Target, a bacterial nucleotidyltransferase domain-containing protein: MVENQTGQPDQAEPRRYDALAAAEHIPEMVDRIVAAFDPAKIILFGSHARGDAHRWSDVDLLVVFDEAVDIREMTVAIRRVLRDIPAPKDIVVTDTAHLAEHGREIGTVFRPALRTGRVLYERT

Starting nanobody: QVQLQESGGGLVQAGGSLRLSCAASGNIRALQLMGWYRQAPGKEREFVAAIFISGFTTYADSVKGRFTISRDNAKNTVYLQMNSLKPEDTAVYYCASNGRKYWGQGTQVTVSS

Backbone model:
């Protein structure tokens, strides 16, 4: 427990200043998403995947499904199962076909996720 | 069905090192996230370290810089190298397969001052 992290500020809710390294929570995030939604793949991207994250950097996850899903509703559902994990998160939902079609487009999150991301889960 | 077997625990003086092993057998292709957890007497089981299918690793802050998790895919074995051990590291250490809820029996690590 990092005591100096608790002497703090207040974000309006419980002190999870000691959500110490967002990276400590990645295993639980992956486990919950897989158990609840059975995606085809989960890819970590962004600063945590590059190795240059700070303690408060968002955990950026690309969650890929075999078939098209309602992206807005699925994103909400995923965020709901992760709600009590005290780490900042950025959840992007897609499917295999959409990723194959748009994964190389400059300016999208898909391109860096495919180029420098780290696969955390892949079904089969 | 997956079986996990830990080994390598024991008694060591503060500042010392131990290497834990977790051998996996059974349907090992299901093992994409392997990890170590520990439980001290009177405390809840807590996360120690994990290694993902891609080789990405993450650590609890309390062990970062002192513990290293690694994986030997040829032997289906995950290791936890524990250096600079402290009395606070005394616990039963459990190997776990994330997502499959498989746990080993645990191995005792005792760090004496």
């Amino acid at each position: 427990m990092v005591e100096n992290q608790t002497g703090q500020p207040d974000q309006a809710e419980p002190r999870r200043y000691d959500a110490l390294a967002a990276a400590e929570h990645i295993p639980e995030m992956v486990d919950r998403i897989v158990a609840a939604f059975d995606p085809a793949k989960i890819i970590l991207f962004g600063s945590h995947a590059r190795g240059d994250a700070h303690r408060w950097s968002d955990v950026d996850l690309l969650v890929v499904f075999d078939e098209a899903v309602d992206i807005r509703e699925m994103t909400v559902a995923i965020r709901r199962v992760l709600r009590d994990i005290p780490a900042p998160k950025d959840i992007v939902v897609t499917d295999t076909a959409h990723l194959a079609e748009h994964g190389r487009e400059i300016g999208t999150v898909f391109r860096p996720a495919l180029r420098t991301g780290r696969v955390l889960y892949e079904r089969t | 069905q997956v079986q996990l077997q830990e080994s390598g625990g024991g008694l060591v003086q503060a500042g010392g090192s131990l290497r834990l092993s977790c051998a996996a057998s059974g349907n090992i292709r299901a093992l994409q996230l392997m990890g170590w957890y520990r439980q001290a007497p009177g405390k809840e089981r807590e996360f120690v370290a994990a290694i993902f299918i891609s080789g990405f690793t993450t650590y609890a802050d309390s062990v970062k810089g002192r513990f290293t998790i690694s994986r030997d895919n040829a032997k289906n074995t995950v290791y936890l190298q524990m250096n600079s051990l402290k009395p606070e590291d005394t616990a039963v250490y459990y190997c776990a397969s994330n997502g499959r809820k498989y746990w080993g029996q645990g191995t005792q690590v005792t760090v004496s001052s």

The site joins a helical stretch of the target, including Ile26, Pro27, Val30 and Asp31, to strands carrying Leu44 and Arg118 through Glu122. The binder's CDR2 spans helix and strands, CDR1 reaches target Pro27 and Tyr121, and CDR3 meets target Asp31. Numbering is sequential along each chain and follows no antibody scheme.

All structures and outcomes here are computed, and none reflects a measured affinity. Each candidate alters the running best, initially the starting nanobody.

## Candidate 1

Gly99Ala, in CDR3, is predicted to strengthen binding and is carried forward. The backbone hydrogen bond to target Asp31 persists, and the new methyl group rests against the same residue, which probably explains the gain.

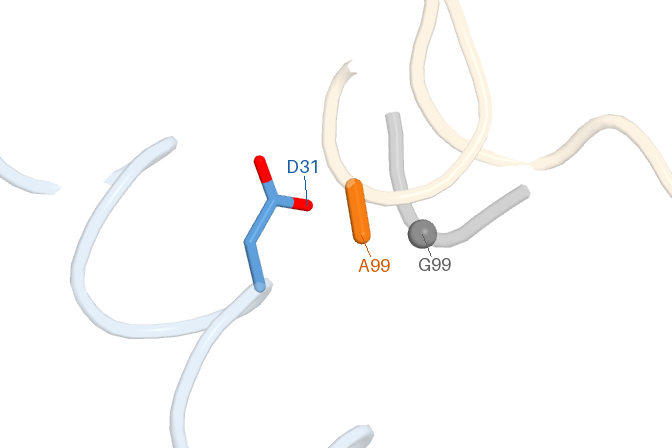
Gly99Ala beside target Asp31, with the old residue in gray, the new in orange and the target in blue. In every panel, a dashed line is a polar contact in that particular model; the text goes by what most predictions agree on, which may be fewer bonds.

## Candidate 2

Thr58Val/Arg100Thr is computed to be favorable and becomes the running best. In CDR2, position 58 loses its hydroxyl and trades contact with target Pro27 for Ala23. In CDR3, Thr100 gives up arginine's salt bridges to target Glu28 and Asp31 and finds no lasting partner. Those bridges appear dispensable, but neither substitution can be credited alone.

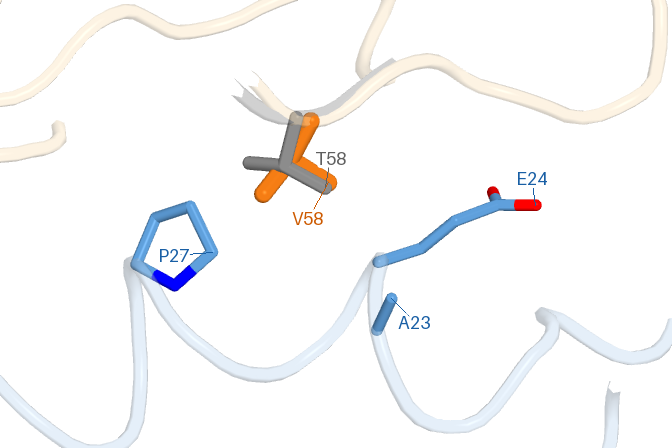
Thr58Val with target Ala23, Glu24 and Pro27.

## Candidate 3

Leu33Lys/Asn98Phe is predicted to weaken binding greatly and is dropped. Leu33 in CDR1 lies against target Pro27, and Asn98 in CDR3 grazes target Asp31, but the variant cannot be placed reliably. A charge against the nonpolar proline, the added bulk at 98, or both may be responsible.

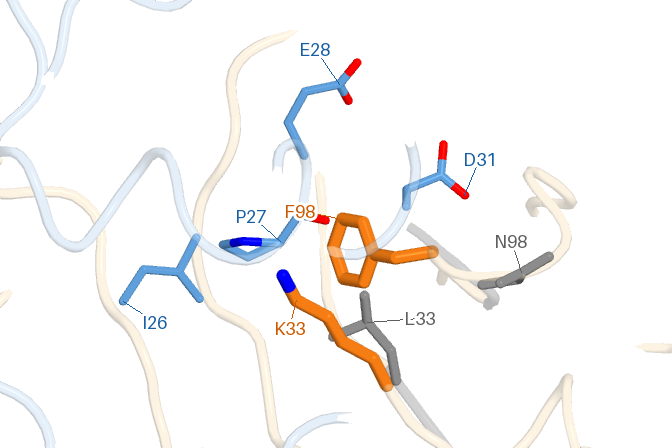
Leu33Lys/Asn98Phe laid onto the earlier pose, near target Pro27 and Asp31.

## Candidate 4

Phe52Ile, in CDR2, is computed to be strongly unfavorable. The phenyl ring links target Ile26, Pro27 and Val30 on the helix to Leu120 on the strand, and with isoleucine no dependable binding mode emerges. A shorter, branched side chain probably cannot fill this space, although it is also hydrophobic.

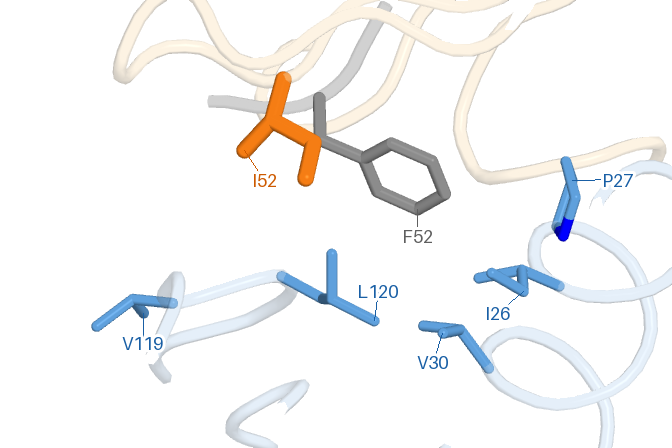
Phe52Ile among target Ile26, Pro27, Val30 and Leu120.

## Candidate 5

Predicted binding weakens sharply with Phe56Leu/Tyr59Met, both in CDR2. Phe56 contacts target Leu44, Arg118 and Leu120, whereas leucine keeps only Arg118. Met59 loses tyrosine's marginal contact with target Glu24. Elsewhere, binder Phe52 loses target Val30, while binder Arg29 gains target Arg123. Reduced nonpolar packing is a plausible cause, though the two substitutions are not separated.

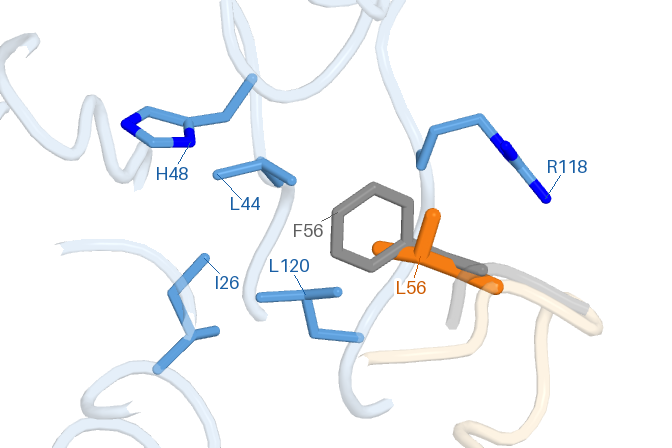
Phe56Leu with target Leu44, Arg118 and Leu120.

## Candidate 6

Ala99Leu is predicted to strengthen binding and joins the running best. Alanine reaches only target Asp31, while leucine extends to Val34 and Tyr121 as well, presumably burying more nonpolar surface. Binder Leu33 also gains contact with target Val30, and binder Lys101 forms a salt bridge with target Asp31.

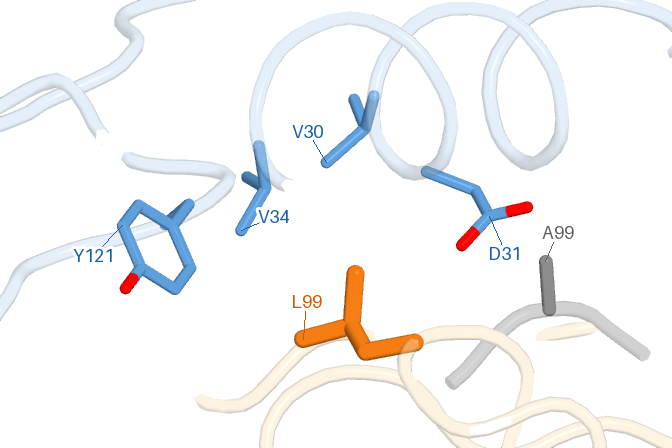
Ala99Leu near target Asp31, Val34 and Tyr121, with the old binder laid onto the new pose.

## Candidate 7

Phe52Leu/Lys101Thr is computed to be highly unfavorable. It removes both the ring between the target's helix and strand and the CDR3 salt bridge to target Asp31, leaving the binder's placement uncertain. Candidate 4 suggests that losing the ring could suffice, but the lysine's share is unknown.

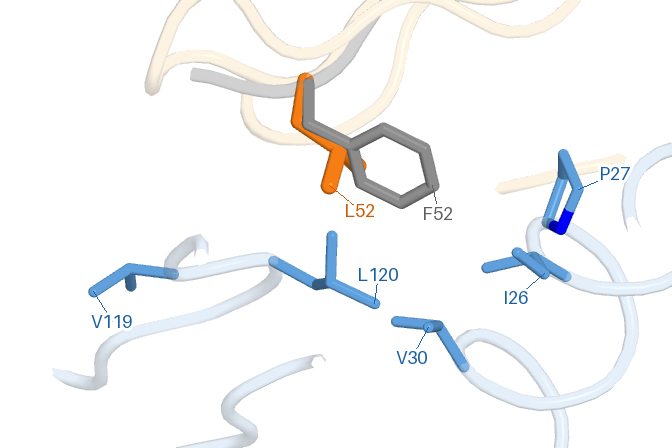
Phe52Leu laid onto the earlier pose, among target Ile26, Pro27, Val30 and Leu120.

## Candidate 8

Gln32Phe/Phe56Val is predicted to weaken binding substantially. In CDR1, Phe32 keeps target Tyr121 and adds Val34, but lacks glutamine's hydrogen bond to the target Glu122 backbone. Val56 retains target Arg118 and Leu120 but not Leu44. The pose shifts: binder Leu33 and Ser54 lose their packing against target Val30 and Val119, respectively, and binder Val58 moves from target Ala23 to Pro27. Either substitution could drive this rearrangement.

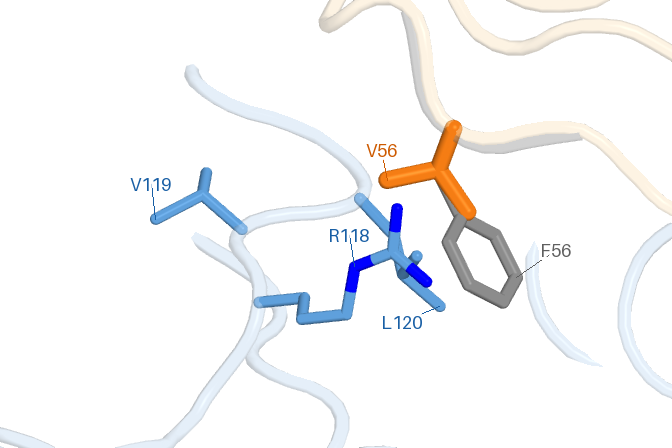
Phe56Val near target Arg118, Val119 and Leu120, with the old binder laid onto the new pose.

## Candidate 9

On its own, Phe56Met is computed to be unfavorable. Methionine still reaches target Leu44 and Arg118 but loses Leu120. A flexible nonpolar chain seems to replace only part of the broad face that a ring offers these strand residues.

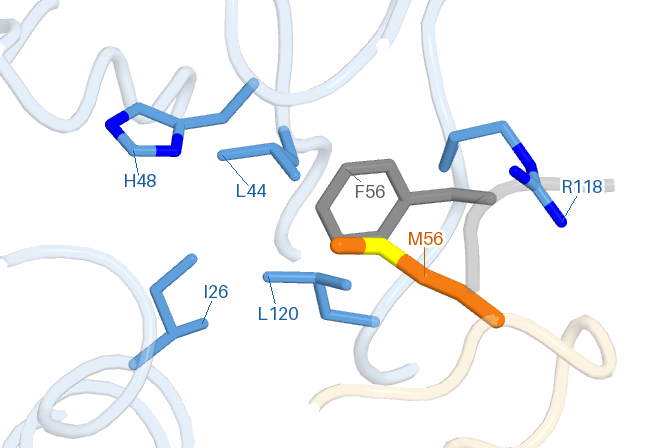
Phe56Met with target Leu44, Arg118 and Leu120.

## Candidate 10

With Gln32Arg/Phe56His, binding is predicted to be much weaker. No trustworthy pose shows what becomes of Gln32's hydrogen bond to target Glu122 or of Phe56's packing. Histidine may be too polar for target Leu44 and Leu120, and the longer, charged arginine may also fit poorly.

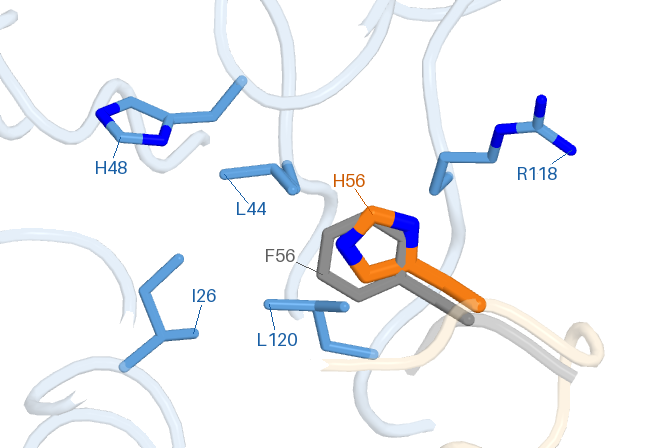
Phe56His with target Leu44, Arg118 and Leu120.

## Candidate 11

Phe52Tyr is computed to be strongly unfavorable. Just one hydroxyl is added, yet the binder no longer docks convincingly. The nonpolar patch of target Ile26, Pro27, Val30 and Leu120 probably offers that group neither room nor a hydrogen-bond partner.

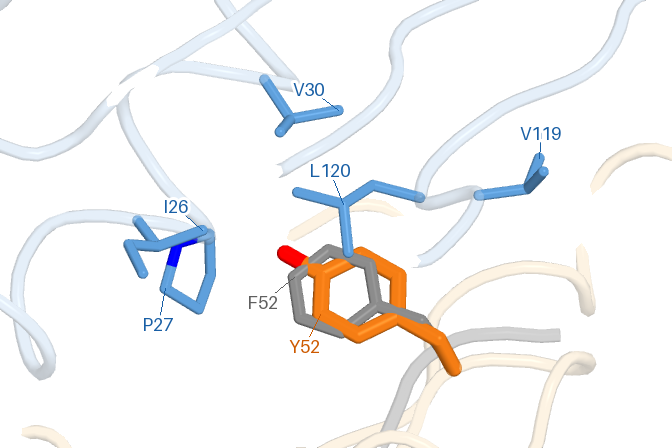
Phe52Tyr among target Ile26, Pro27, Val30 and Leu120.

## Candidate 12

Leu99Trp is predicted to weaken binding, so leucine stays. Tryptophan keeps target Asp31 but lies against Pro27 and Glu28 instead of Val34 and Tyr121. Binder Leu33 loses target Val30, and binder Lys101 loses its salt bridge. The indole may be unable to settle where leucine does.

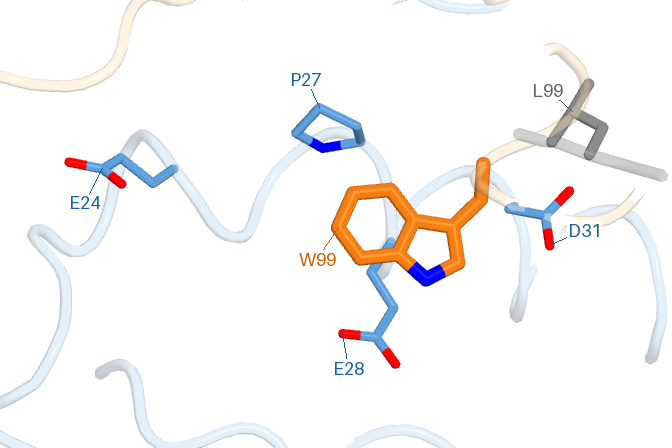
Leu99Trp near target Pro27, Glu28 and Asp31, with the old binder laid onto the new pose.

## Candidate 13

The CDR1 substitution Arg29Ser is computed to be unfavorable. In the running best, arginine forms a salt bridge with target Asp38 and both leans on and hydrogen-bonds to target Tyr121. Serine, apparently too short, holds no stable contact, and binder Leu33 also parts from target Val30.

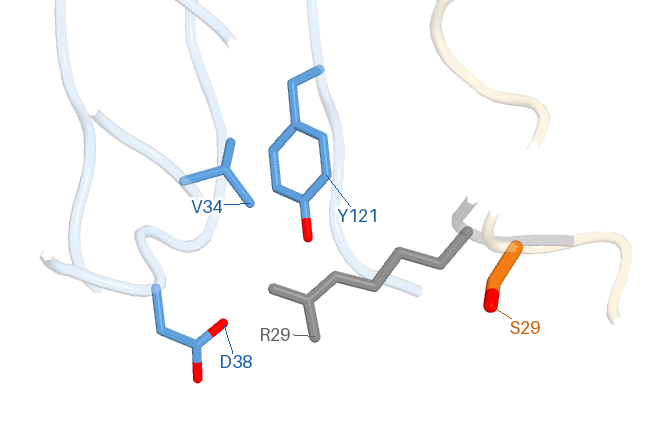
Arg29Ser with target Val34, Asp38 and Tyr121.

## Candidate 14

Ser54Gly, in CDR2, leaves predicted binding essentially unchanged and is not adopted. Serine contacts target Val119 and hydrogen-bonds to its backbone, whereas glycine only brushes target Arg118 and Val119. A new contact between binder Phe56 and target Ile26 may compensate, or the hydrogen bond may contribute little.

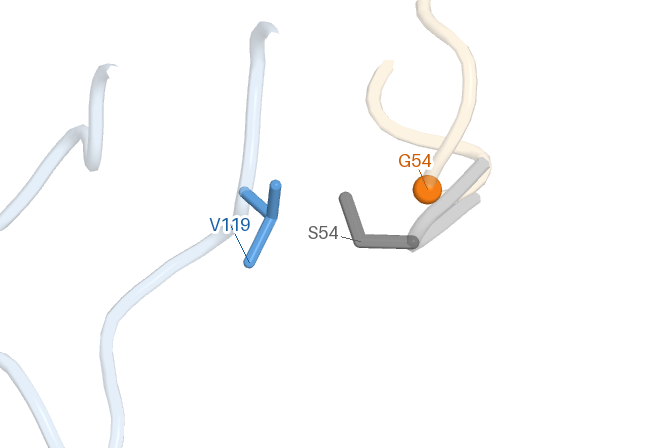
Ser54Gly beside target Val119.

## Candidate 15

Phe52Leu/Phe56Asp is predicted to weaken binding severely. Both rings that meet target Leu120 are gone, and the complex has no well-defined arrangement. Beyond the lost packing, a carboxylate would probably be costly to bury beside target Leu44 and Leu120, even with Arg118 nearby.

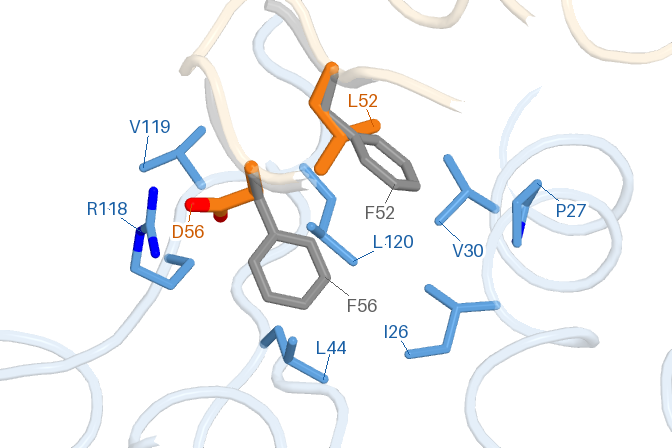
Phe52Leu/Phe56Asp laid onto the earlier pose, near target Pro27, Leu44, Arg118 and Leu120.

## Candidate 16

Phe56Tyr/Leu99Val is computed to be unfavorable. Tyr56 keeps phenylalanine's partners and adds a hydrogen bond to the target His48 backbone. Val99 exchanges target Val34 and Tyr121 for Pro27 and Glu28, while binder Leu33 loses target Val30 and binder Lys101 its salt bridge. The resemblance to candidate 12 points toward position 99, although a cost from tyrosine cannot be excluded.

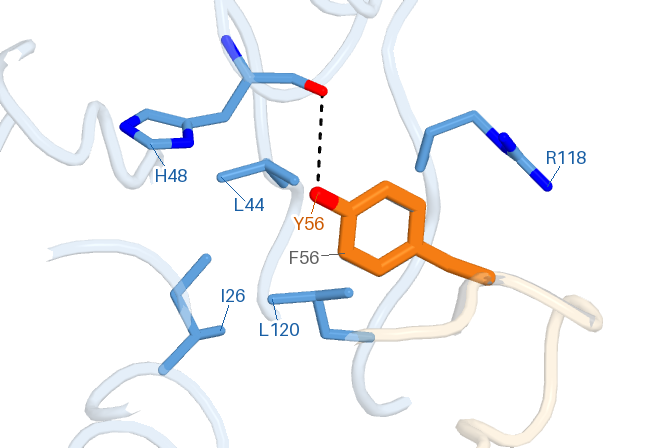
Phe56Tyr with target Leu44, His48, Arg118 and Leu120.

## Candidate 17

A large loss of binding is predicted for Phe52Ala/Ser54Trp. Alanine removes the ring that spans the target's helix and strand, and tryptophan puts bulk where serine meets target Val119. The resulting pose is too uncertain to interpret, though earlier results suggest that the change at 52 could be enough.

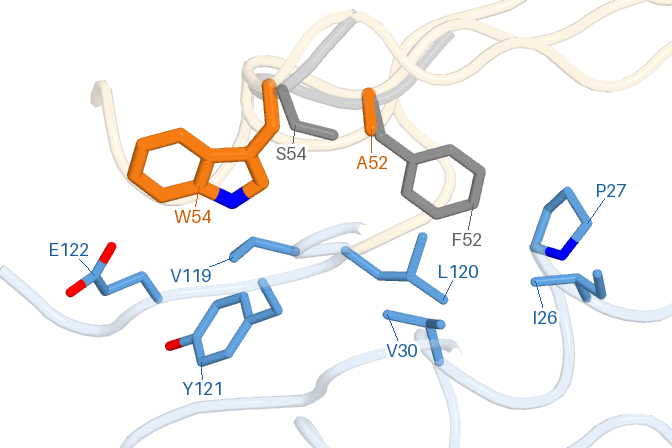
Phe52Ala/Ser54Trp laid onto the earlier pose, near target Pro27, Val30, Val119 and Leu120.

## Candidate 18

Gly55Asp/Asn98Ile is predicted to strengthen binding greatly and is kept. Ile98 sits against target Asp31, where asparagine only skims Pro27 and Asp31. In CDR2, Asp55, like glycine, makes only marginal contact with target Arg118, though their opposite charges might attract. Binder Val58 gains target Pro27, and binder Leu99 loses target Val34. These modest changes do not explain so large a gain, and neither substitution is tested alone.

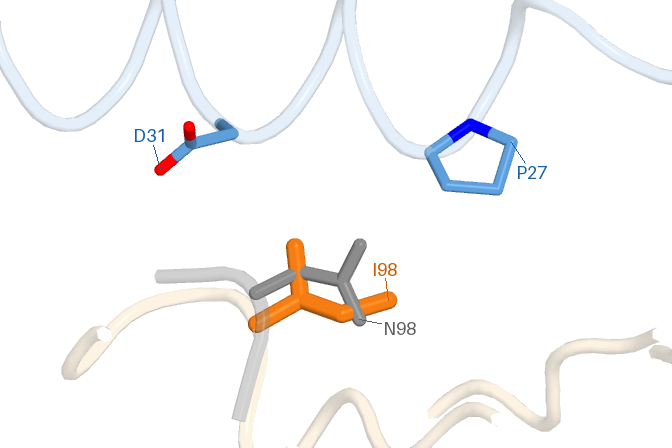
Asn98Ile with target Pro27 and Asp31.

## The final design and what the target favors

Candidate 18 is the overall best, differing from the start by Gly55Asp/Thr58Val/Asn98Ile/Gly99Leu/Arg100Thr. Its interface is modelled with confidence and computed to be far more favorable than the original.

Final nanobody: QVQLQESGGGLVQAGGSLRLSCAASGNIRALQLMGWYRQAPGKEREFVAAIFISDFTVYADSVKGRFTISRDNAKNTVYLQMNSLKPEDTAVYYCASILTKYWGQGTQVTVSS

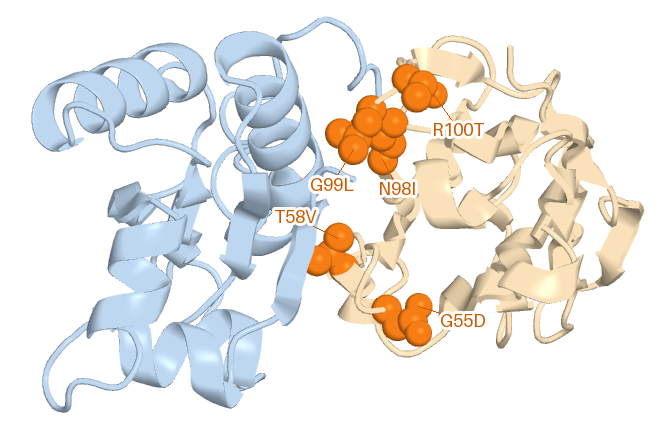
The final complex, with the target in pale blue, the binder in pale orange and the substituted side chains as orange spheres.

The predictions favor a CDR2 core of two phenylalanines: Phe52 against target Ile26, Pro27, Val30 and Leu120, and Phe56 against target Leu44, Arg118 and Leu120. Position 52 accepts neither isoleucine nor tyrosine. At 56, methionine falls short, and the other replacements appear only in unfavorable pairs.

Near target Asp31, the predictions favor aliphatic CDR3 side chains, with leucine at 99 preferred to glycine, alanine or tryptophan. Ile98 is supported together with Asp55, and Val58 together with Thr100. Around the core, the favored design keeps Arg29, nonpolar Leu33 against target Pro27, Gln32 for its hydrogen bond to target Glu122, and Lys101 for its salt bridge to target Asp31, though of these only Arg29 is tested alone. Binder position 54 tolerates glycine.

The predictions argue against shrinking either phenylalanine, adding polarity at 52, shortening Arg29 to serine, or placing a side chain at 99 that turns away from target Tyr121.